Variants of a minibinder against a HIT family protein

The target was a HIT family protein from the Bacteroidota/Chlorobiota group.

Target sequence: MKKEDCIFCNIESGAIILNNEMGFVIKDKYPQSKGHLLIIPNDHYENYFDLPEDIRNSLWDLADKAKLLCDSELSPPGYNININNGRSAGQIVMHAHIHLIPRYAK

Starting binder sequence: NNYLSKPAREFLLYVRLHIKQYMKLHREGIIGKSIMEQQARDLMAKYKYFAEESGEKNEALLDRLYNRLINEFLAFIKAAQ

Predicted starting complex, target first:
């Protein structure tokens, strides 16, 4: 299900870097680092723990592919993977998403 | 030059709205001091990257306006229980 007022439900197709049947990858609009990507389910689920297992597994398949893309383009020495689950954890956009954040030496 | 570019104005709006939301969530008892500190660090990383990559010609104005916002948030966090 999609929500009309959700920015992740209404992503323009030109912003999509990778996708599969159940999710897509975009650049973070205000990245913490070069290559900061978001992995997002097609359907509107607010919390990662509300995701059906098949959607959840599909997002991790996409995250693997997103990491390989970052390797080929940027070769970062490391990554953080972060998920903010719920407002108490600092979630602001209430559509589940996984942050893939390349990390570089100073 | 008295102007900031549209991307810089949009970035500052993003920062302001997020800080406003974090302070609201704290007042509502939803997030605590440690989460606000993490969000402040995330915003600082975003600003560092934006300032390095934006090509903004009026860097001093951008830095002054950003620092006004982030310092307000840091003061709020310092006062938080």
């Amino acid at each position: 299900m999609k929500k009309e007022d959700c920015i992740f439900c209404n992503i323009e197709s030109g912003a999509i870097i990778l996708n599969n049947e159940m999710g897509f990858v975009i650049k973070d609009k205000y990245p913490q680092s070069k290559g900061h990507l978001l992995i997002i389910p097609n359907d509107h689920y607010e919390n990662y723990f509300d995701l059906p297992e098949d959607i959840r597994n599909s997002l991790w398949d996409l995250a693997d592919k997103a990491k390989l893309l970052c390797d080929s383009e940027l070769s970062p020495p490391g990554y953080n993977i972060n998920i903010n689950n719920g407002r108490s954890a600092g979630q602001i956009v209430m559509h589940a998403h996984i942050h893939l954040i390349p990390r570089y030496a100073k | 030059n008295n102007y900031l570019s549209k991307p810089a104005r949009e970035f500052l709006l993003y920062v302001r709205l997020h800080i406003k939301q974090y302070m609201k969530l704290h007042r509502e008892g939803i997030i605590g001091k440690s989460i606000m500190e993490q969000q402040a660090r995330d915003l600082m990383a975003k600003y560092k990257y934006f300032a390095e990559e934006s090509g903004e010609k009026n860097e001093a104005l951008l830095d002054r306006l950003y620092n006004r916002l982030i310092n307000e948030f840091l003061a709020f966090i310092k006062a938080a229980q």

Every structure described here, and every gain, loss or lack of change, was estimated by computation rather than measured.

The first step swapped the binder's isoleucine 35 to phenylalanine and lysine 46 to tyrosine, both in helix 2. By the model, the variant was far less likely to bind than the starting design, which remained the current lead. Ile35 had rested on target Ala89, while Lys46 had formed a salt bridge with target Asp28 and a hydrogen bond to the backbone of target Tyr30. The variant could not be placed reliably, and the effects of the two swaps could not be separated.

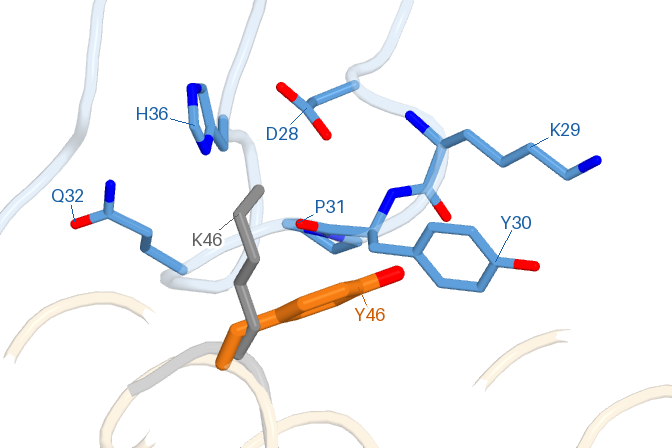
Lysine 46 to tyrosine, overlaid on the earlier pose near target Asp28, Tyr30 and Gln32, with the old side chain gray, the new one orange and target residues blue. In every panel, a dashed line is a polar contact in that particular model; the text goes by what most predictions agree on, which may be fewer bonds.

Step 2 changed only lysine 46 to phenylalanine. Predicted binding became far less likely, and no dependable complex emerged. A phenyl ring has neither a charge nor a hydrogen bond donor, so losing lysine's polar contacts was the probable cause.

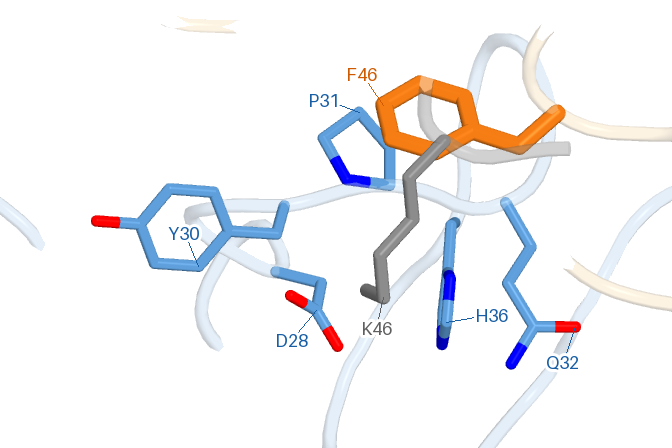
Lysine 46 to phenylalanine beside target Asp28, Tyr30 and Gln32.

Step 3 swapped lysine 46 to arginine. The model judged this design more likely to bind, and it became the current lead. Arg46 kept the salt bridge to target Asp28, the hydrogen bond to target Tyr30 and the contact with target Gln32, though it no longer packed against that tyrosine. Its broad guanidinium group may have reached both polar partners more comfortably.

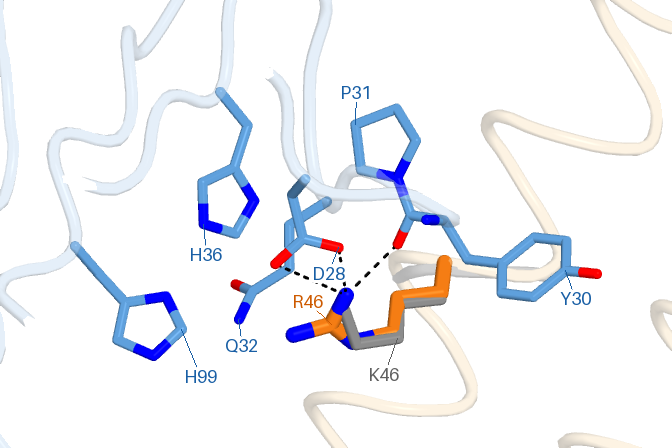
Lysine 46 to arginine among target Asp28, Tyr30 and Gln32.

Step 4 combined alanine 45 to leucine with arginine 46 to tyrosine. The pair left the design far less likely to bind in the model, with no trustworthy placement. Leucine might have been crowded where Ala45 had touched target Gln32, but removing the charge facing target Asp28 could have been enough.

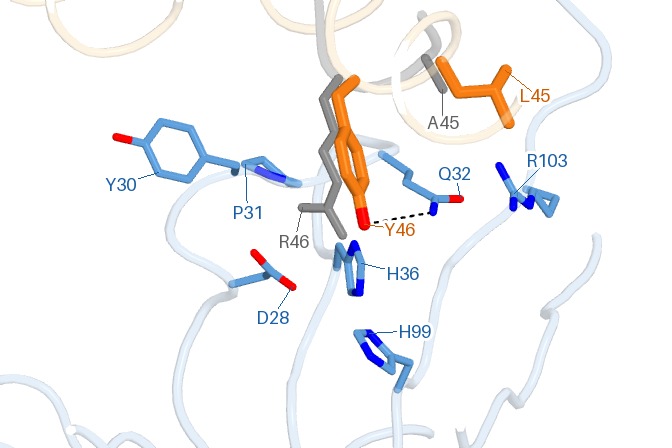
Arginine 46 to tyrosine and alanine 45 to leucine near target Asp28, Tyr30 and Gln32.

Step 5 swapped aspartate 42 to isoleucine, in helix 2, and arginine 46 to lysine. Modelled binding was about as likely as before, so the current lead stood. Ile42 lay against target Gln32 as aspartate had, and Lys46 resumed its original contacts. Since lysine had been the less favored residue in step 3, isoleucine may have made up the difference.

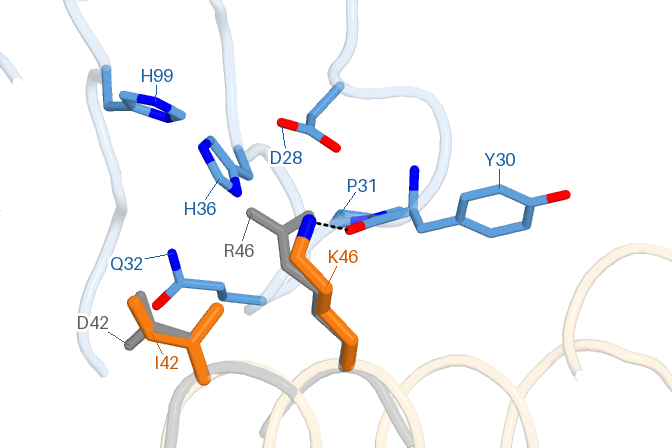
Arginine 46 to lysine and aspartate 42 to isoleucine near target Asp28, Tyr30 and Gln32.

Step 6 tried arginine 46 to tyrosine alone. The model rated it far less likely to bind and found no convincing arrangement of the chains. Tyrosine can donate a hydrogen bond but cannot replace the salt bridge to target Asp28, which pointed to charge as the missing feature. This swap sufficed for a loss like that in step 4, leaving the effect of Leu45 unknown.

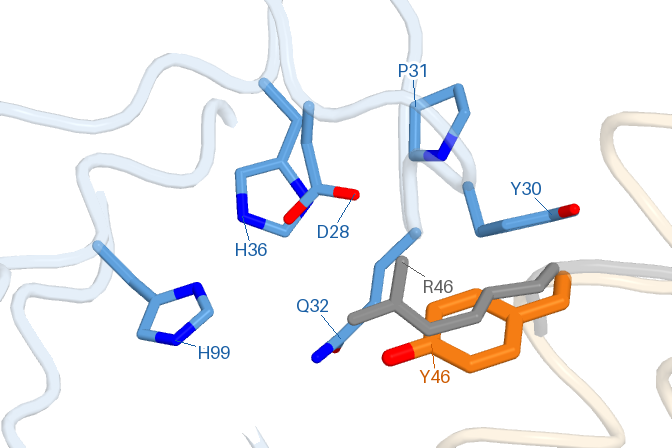
Arginine 46 to tyrosine beside target Asp28, Tyr30 and Gln32.

Step 7 changed arginine 46 to histidine. Binding was far less likely by the model, and the binder's position was uncertain. Histidine is shorter and mostly uncharged at neutral pH, so it was presumably a poor partner for target Asp28.

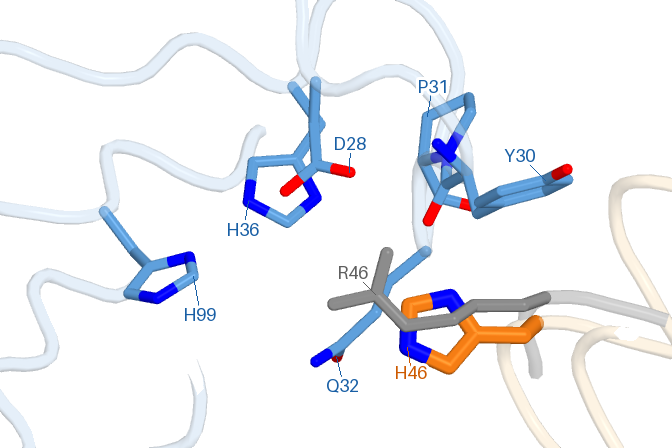
Arginine 46 to histidine beside target Asp28, Tyr30 and Gln32.

Step 8 paired glutamine 21 to glutamate, in helix 1, with tyrosine 49 to valine, in helix 2. The result was more likely to bind, according to the model, and both swaps joined Arg46 in the current lead. Glu21 stayed against target Ile92, and Val49 kept target Pro31 and Ser33 while giving up Lys34. The binder's Arg46 and Phe50 both gained packing against target Tyr30. The smaller valine may have let helix 2 settle closer, although neither swap was tested alone.

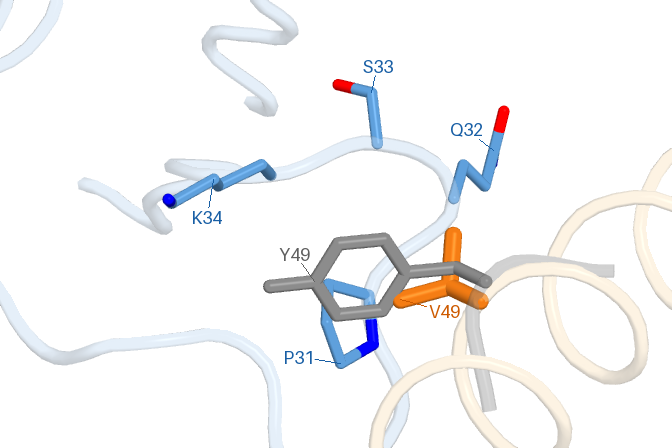
Tyrosine 49 to valine beside target Pro31, Ser33 and Lys34.

Step 9 swapped isoleucine 31 to phenylalanine, in the binder's loop, and aspartate 42 to leucine. The predicted likelihood of binding hardly moved, and neither was kept. Phe31 met target Gly90 instead of Ser88, Leu42 stayed on target Gln32, and Glu21 lost its contact with target Ile92. The added hydrophobic bulk seemed to rearrange contacts without improving them.

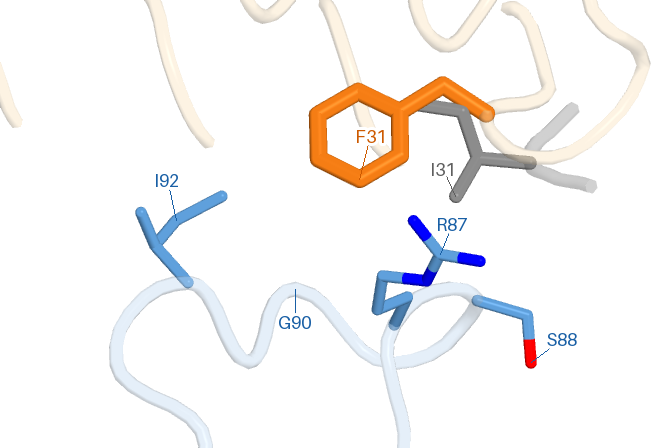
Isoleucine 31 to phenylalanine near target Ser88, Gly90 and Ile92.

Step 10 changed glutamate 10 to tyrosine, in helix 1, and aspartate 42 to serine. In the model this variant was about as likely to bind as the current lead, which was retained. Binder residue 10 only grazed target Tyr30 in either form. Ser42 gave up most of the contact with target Gln32, suggesting that aspartate was not essential there.

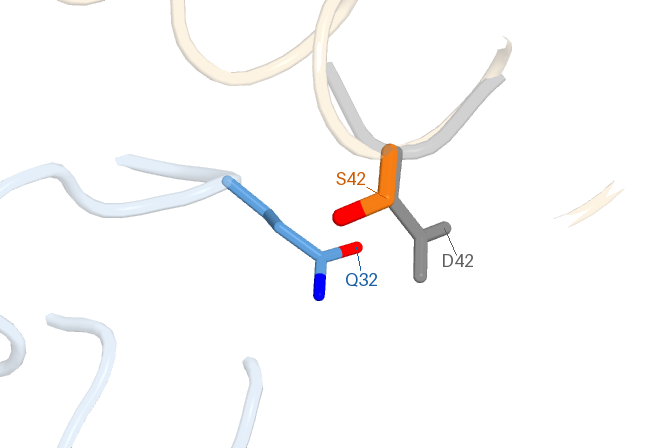
Aspartate 42 to serine beside target Gln32.

Step 11 swapped phenylalanine 50 to aspartate in helix 2. This made the design far less likely to bind, by the model, and left it without a reliable bound structure. Phe50 had packed against target Tyr30. Aspartate removed that aromatic surface and probably put a charge where shedding water would be costly.

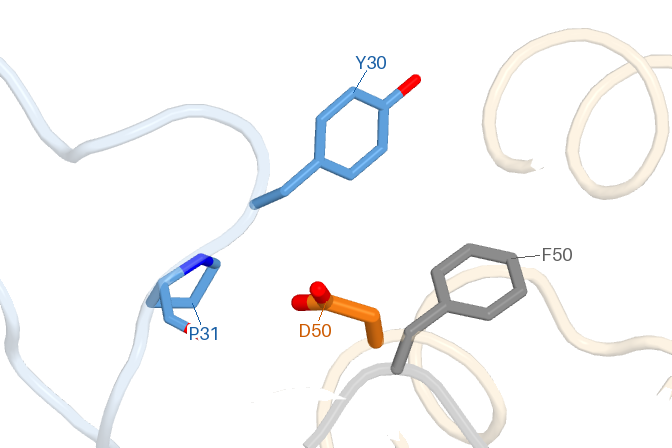
Phenylalanine 50 to aspartate, overlaid on the earlier pose beside target Tyr30 and Pro31.

Step 12 combined isoleucine 31 to histidine with valine 49 to glutamate. The model found binding about equally likely, and the current lead stayed. His31 still touched target Ser88. Glu49 kept valine's partners and added contact with target Gln32 and a hydrogen bond to the backbone of target Lys34, while Glu21 came away from target Ile92. These gains and losses may have cancelled.

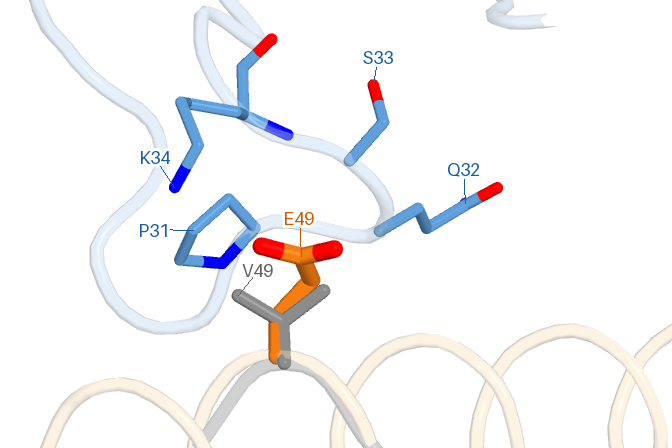
Valine 49 to glutamate alongside target Pro31, Gln32, Ser33 and Lys34.

Step 13 made two swaps in helix 1, tyrosine 14 to arginine and leucine 25 to tryptophan. The variant was predicted to be less likely to bind and was set aside. Arg14 remained on target Tyr30, and Trp25 packed against target Arg87, Gln91 and Ile92, where leucine had made only glancing contact. However, the binder's Glu21, Ile31 and Phe50 lost their packing on target Ile92, Ser88 and Tyr30, respectively. The large indole may have shifted the binder, though Arg14 could also have been responsible.

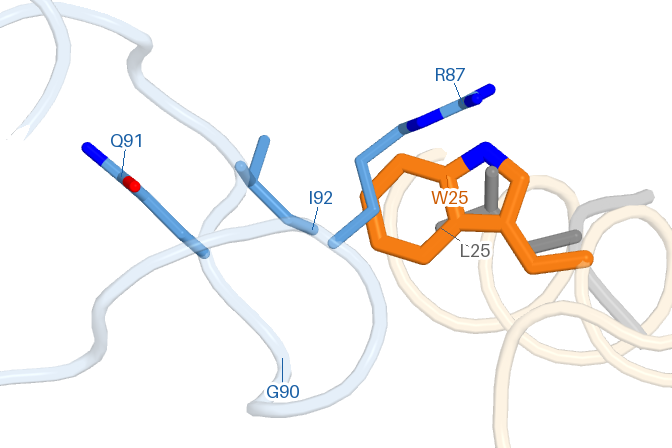
Leucine 25 to tryptophan near target Arg87, Gln91 and Ile92.

Step 14 made two swaps in helix 2, aspartate 42 to valine and lysine 48 to arginine. Binding became more likely in the model, and both were carried into the current lead. Val42 lay against target Gln32 as aspartate had, and residue 48 had no steady target contact before or after. The contacts did not explain the gain or show which swap produced it.

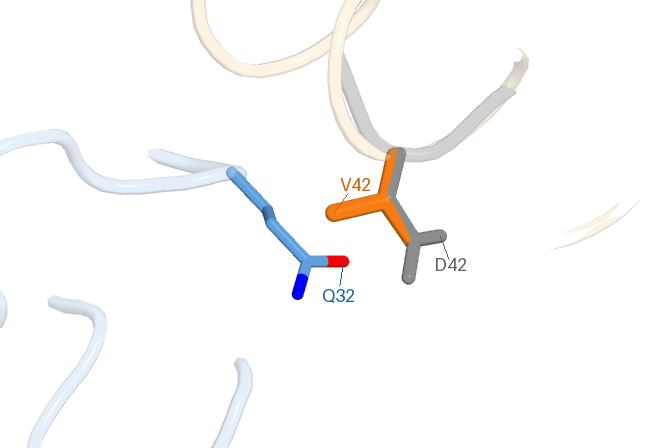
Aspartate 42 to valine beside target Gln32.

Step 15 swapped isoleucine 35 to tryptophan and valine 49 to isoleucine. By the model, this design was far less likely to bind. Trp35 pressed on target Ala89 and Gly90, which Ile35 had only brushed, while Ile49 kept target Ser33 but lost Pro31. Tryptophan's bulk or isoleucine's shape may have disturbed the seating of helix 2.

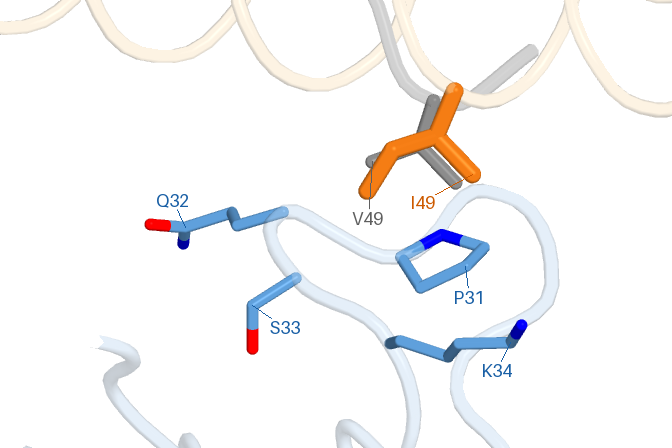
Valine 49 to isoleucine near target Pro31 and Ser33.

Step 16 changed isoleucine 30 to glutamine in the binder's loop. The computed chance of binding was essentially unchanged, and the swap was not kept. Packing against target Arg87 and Ser88 gave way to a hydrogen bond between the backbones of Gln30 and target Ser88. The binder's Tyr22 and Gln39 gained contact with target Gly90 as Ile31 lost target Ser88, apparently an even trade.

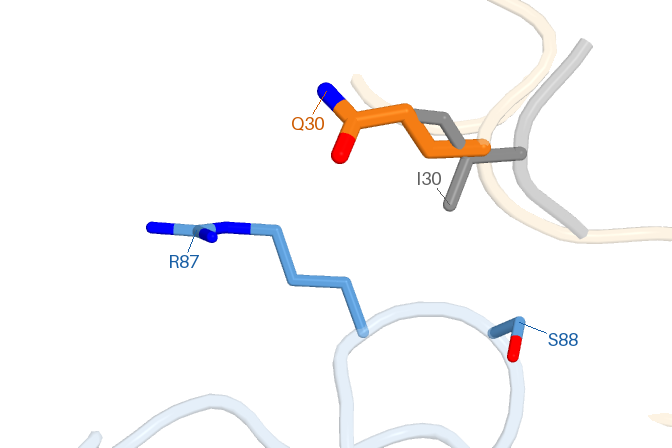
Isoleucine 30 to glutamine beside target Arg87 and Ser88.

Step 17 tried isoleucine 30 to tyrosine. The model rated it about as likely to bind as the current lead, which stayed in place. The new tyrosine leaned on target Arg87 and made a backbone hydrogen bond with target Ser88. This loop position thus seemed to accept quite different side chains.

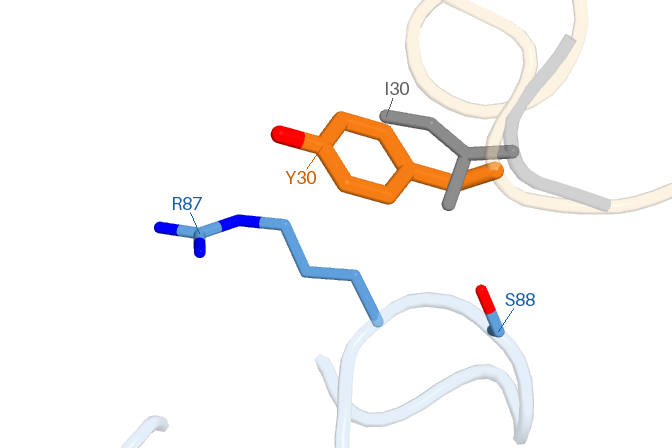
Isoleucine 30 to tyrosine beside target Arg87 and Ser88.

Step 18 swapped glutamate 53 to asparagine in helix 2. It made no appreciable difference to the predicted likelihood of binding and was not adopted. Glu53 had only skimmed target Lys34 and Asn53 had no lasting contact, so that charge pair probably contributed little.

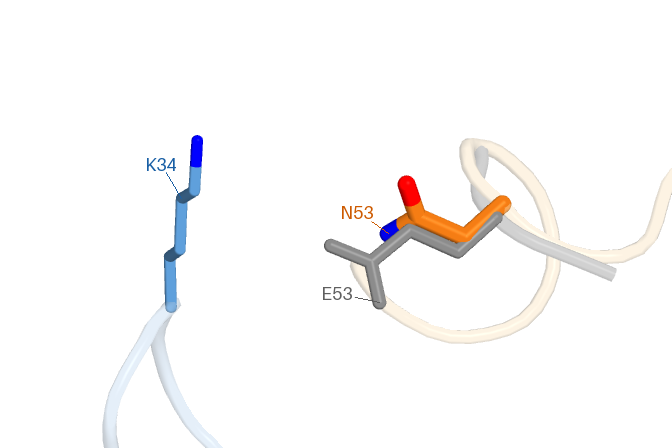
Glutamate 53 to asparagine near target Lys34.

The best design overall came from step 14 and differed from the start by Glu21, Val42, Arg46, Arg48 and Val49. By the model it was far more likely to bind than the starting design, and its interface was predicted with confidence.

Final binder sequence: NNYLSKPAREFLLYVRLHIKEYMKLHREGIIGKSIMEQQARVLMARYRVFAEESGEKNEALLDRLYNRLINEFLAFIKAAQ

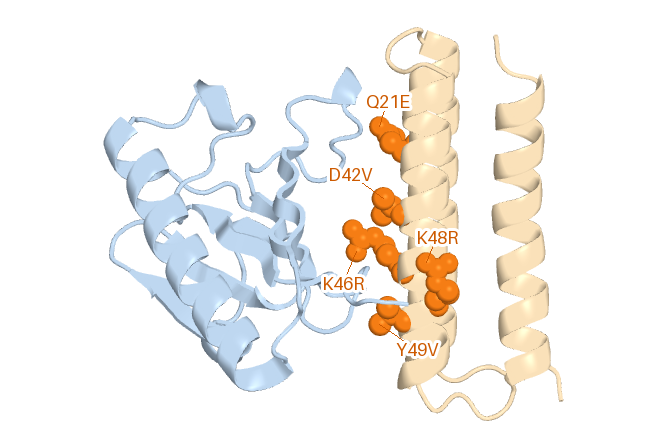
The whole final complex, with the target pale blue, the binder pale orange and the side chains that differ from the start as orange spheres.

The predictions favored, above all, a long, positively charged side chain at binder position 46 to meet target Asp28 and the backbone of target Tyr30, with arginine ahead of lysine. They also favored keeping Phe50 against target Tyr30, where the binder's Phe11 and Tyr14 added further aromatic packing. Compact valines suited position 42, on target Gln32, and position 49, on target Pro31 and Ser33, although each arrived with a second swap and other residues were tolerated. A second patch set the binder's His18, Glu21 and Tyr22 against target Ile92, and its Leu25, Ile30 and Ile31 along target Arg87 and Ser88. Binder Lys24 sat near the like charge of target Arg87, but was never varied.

Binder positions 10, 30, 31 and 53 appeared permissive. The predictions strongly disfavored phenylalanine, tyrosine or histidine at 46 and aspartate at 50. Large aromatic residues at 25 and 35 also looked best avoided, with less certainty because they were tried only in paired swaps.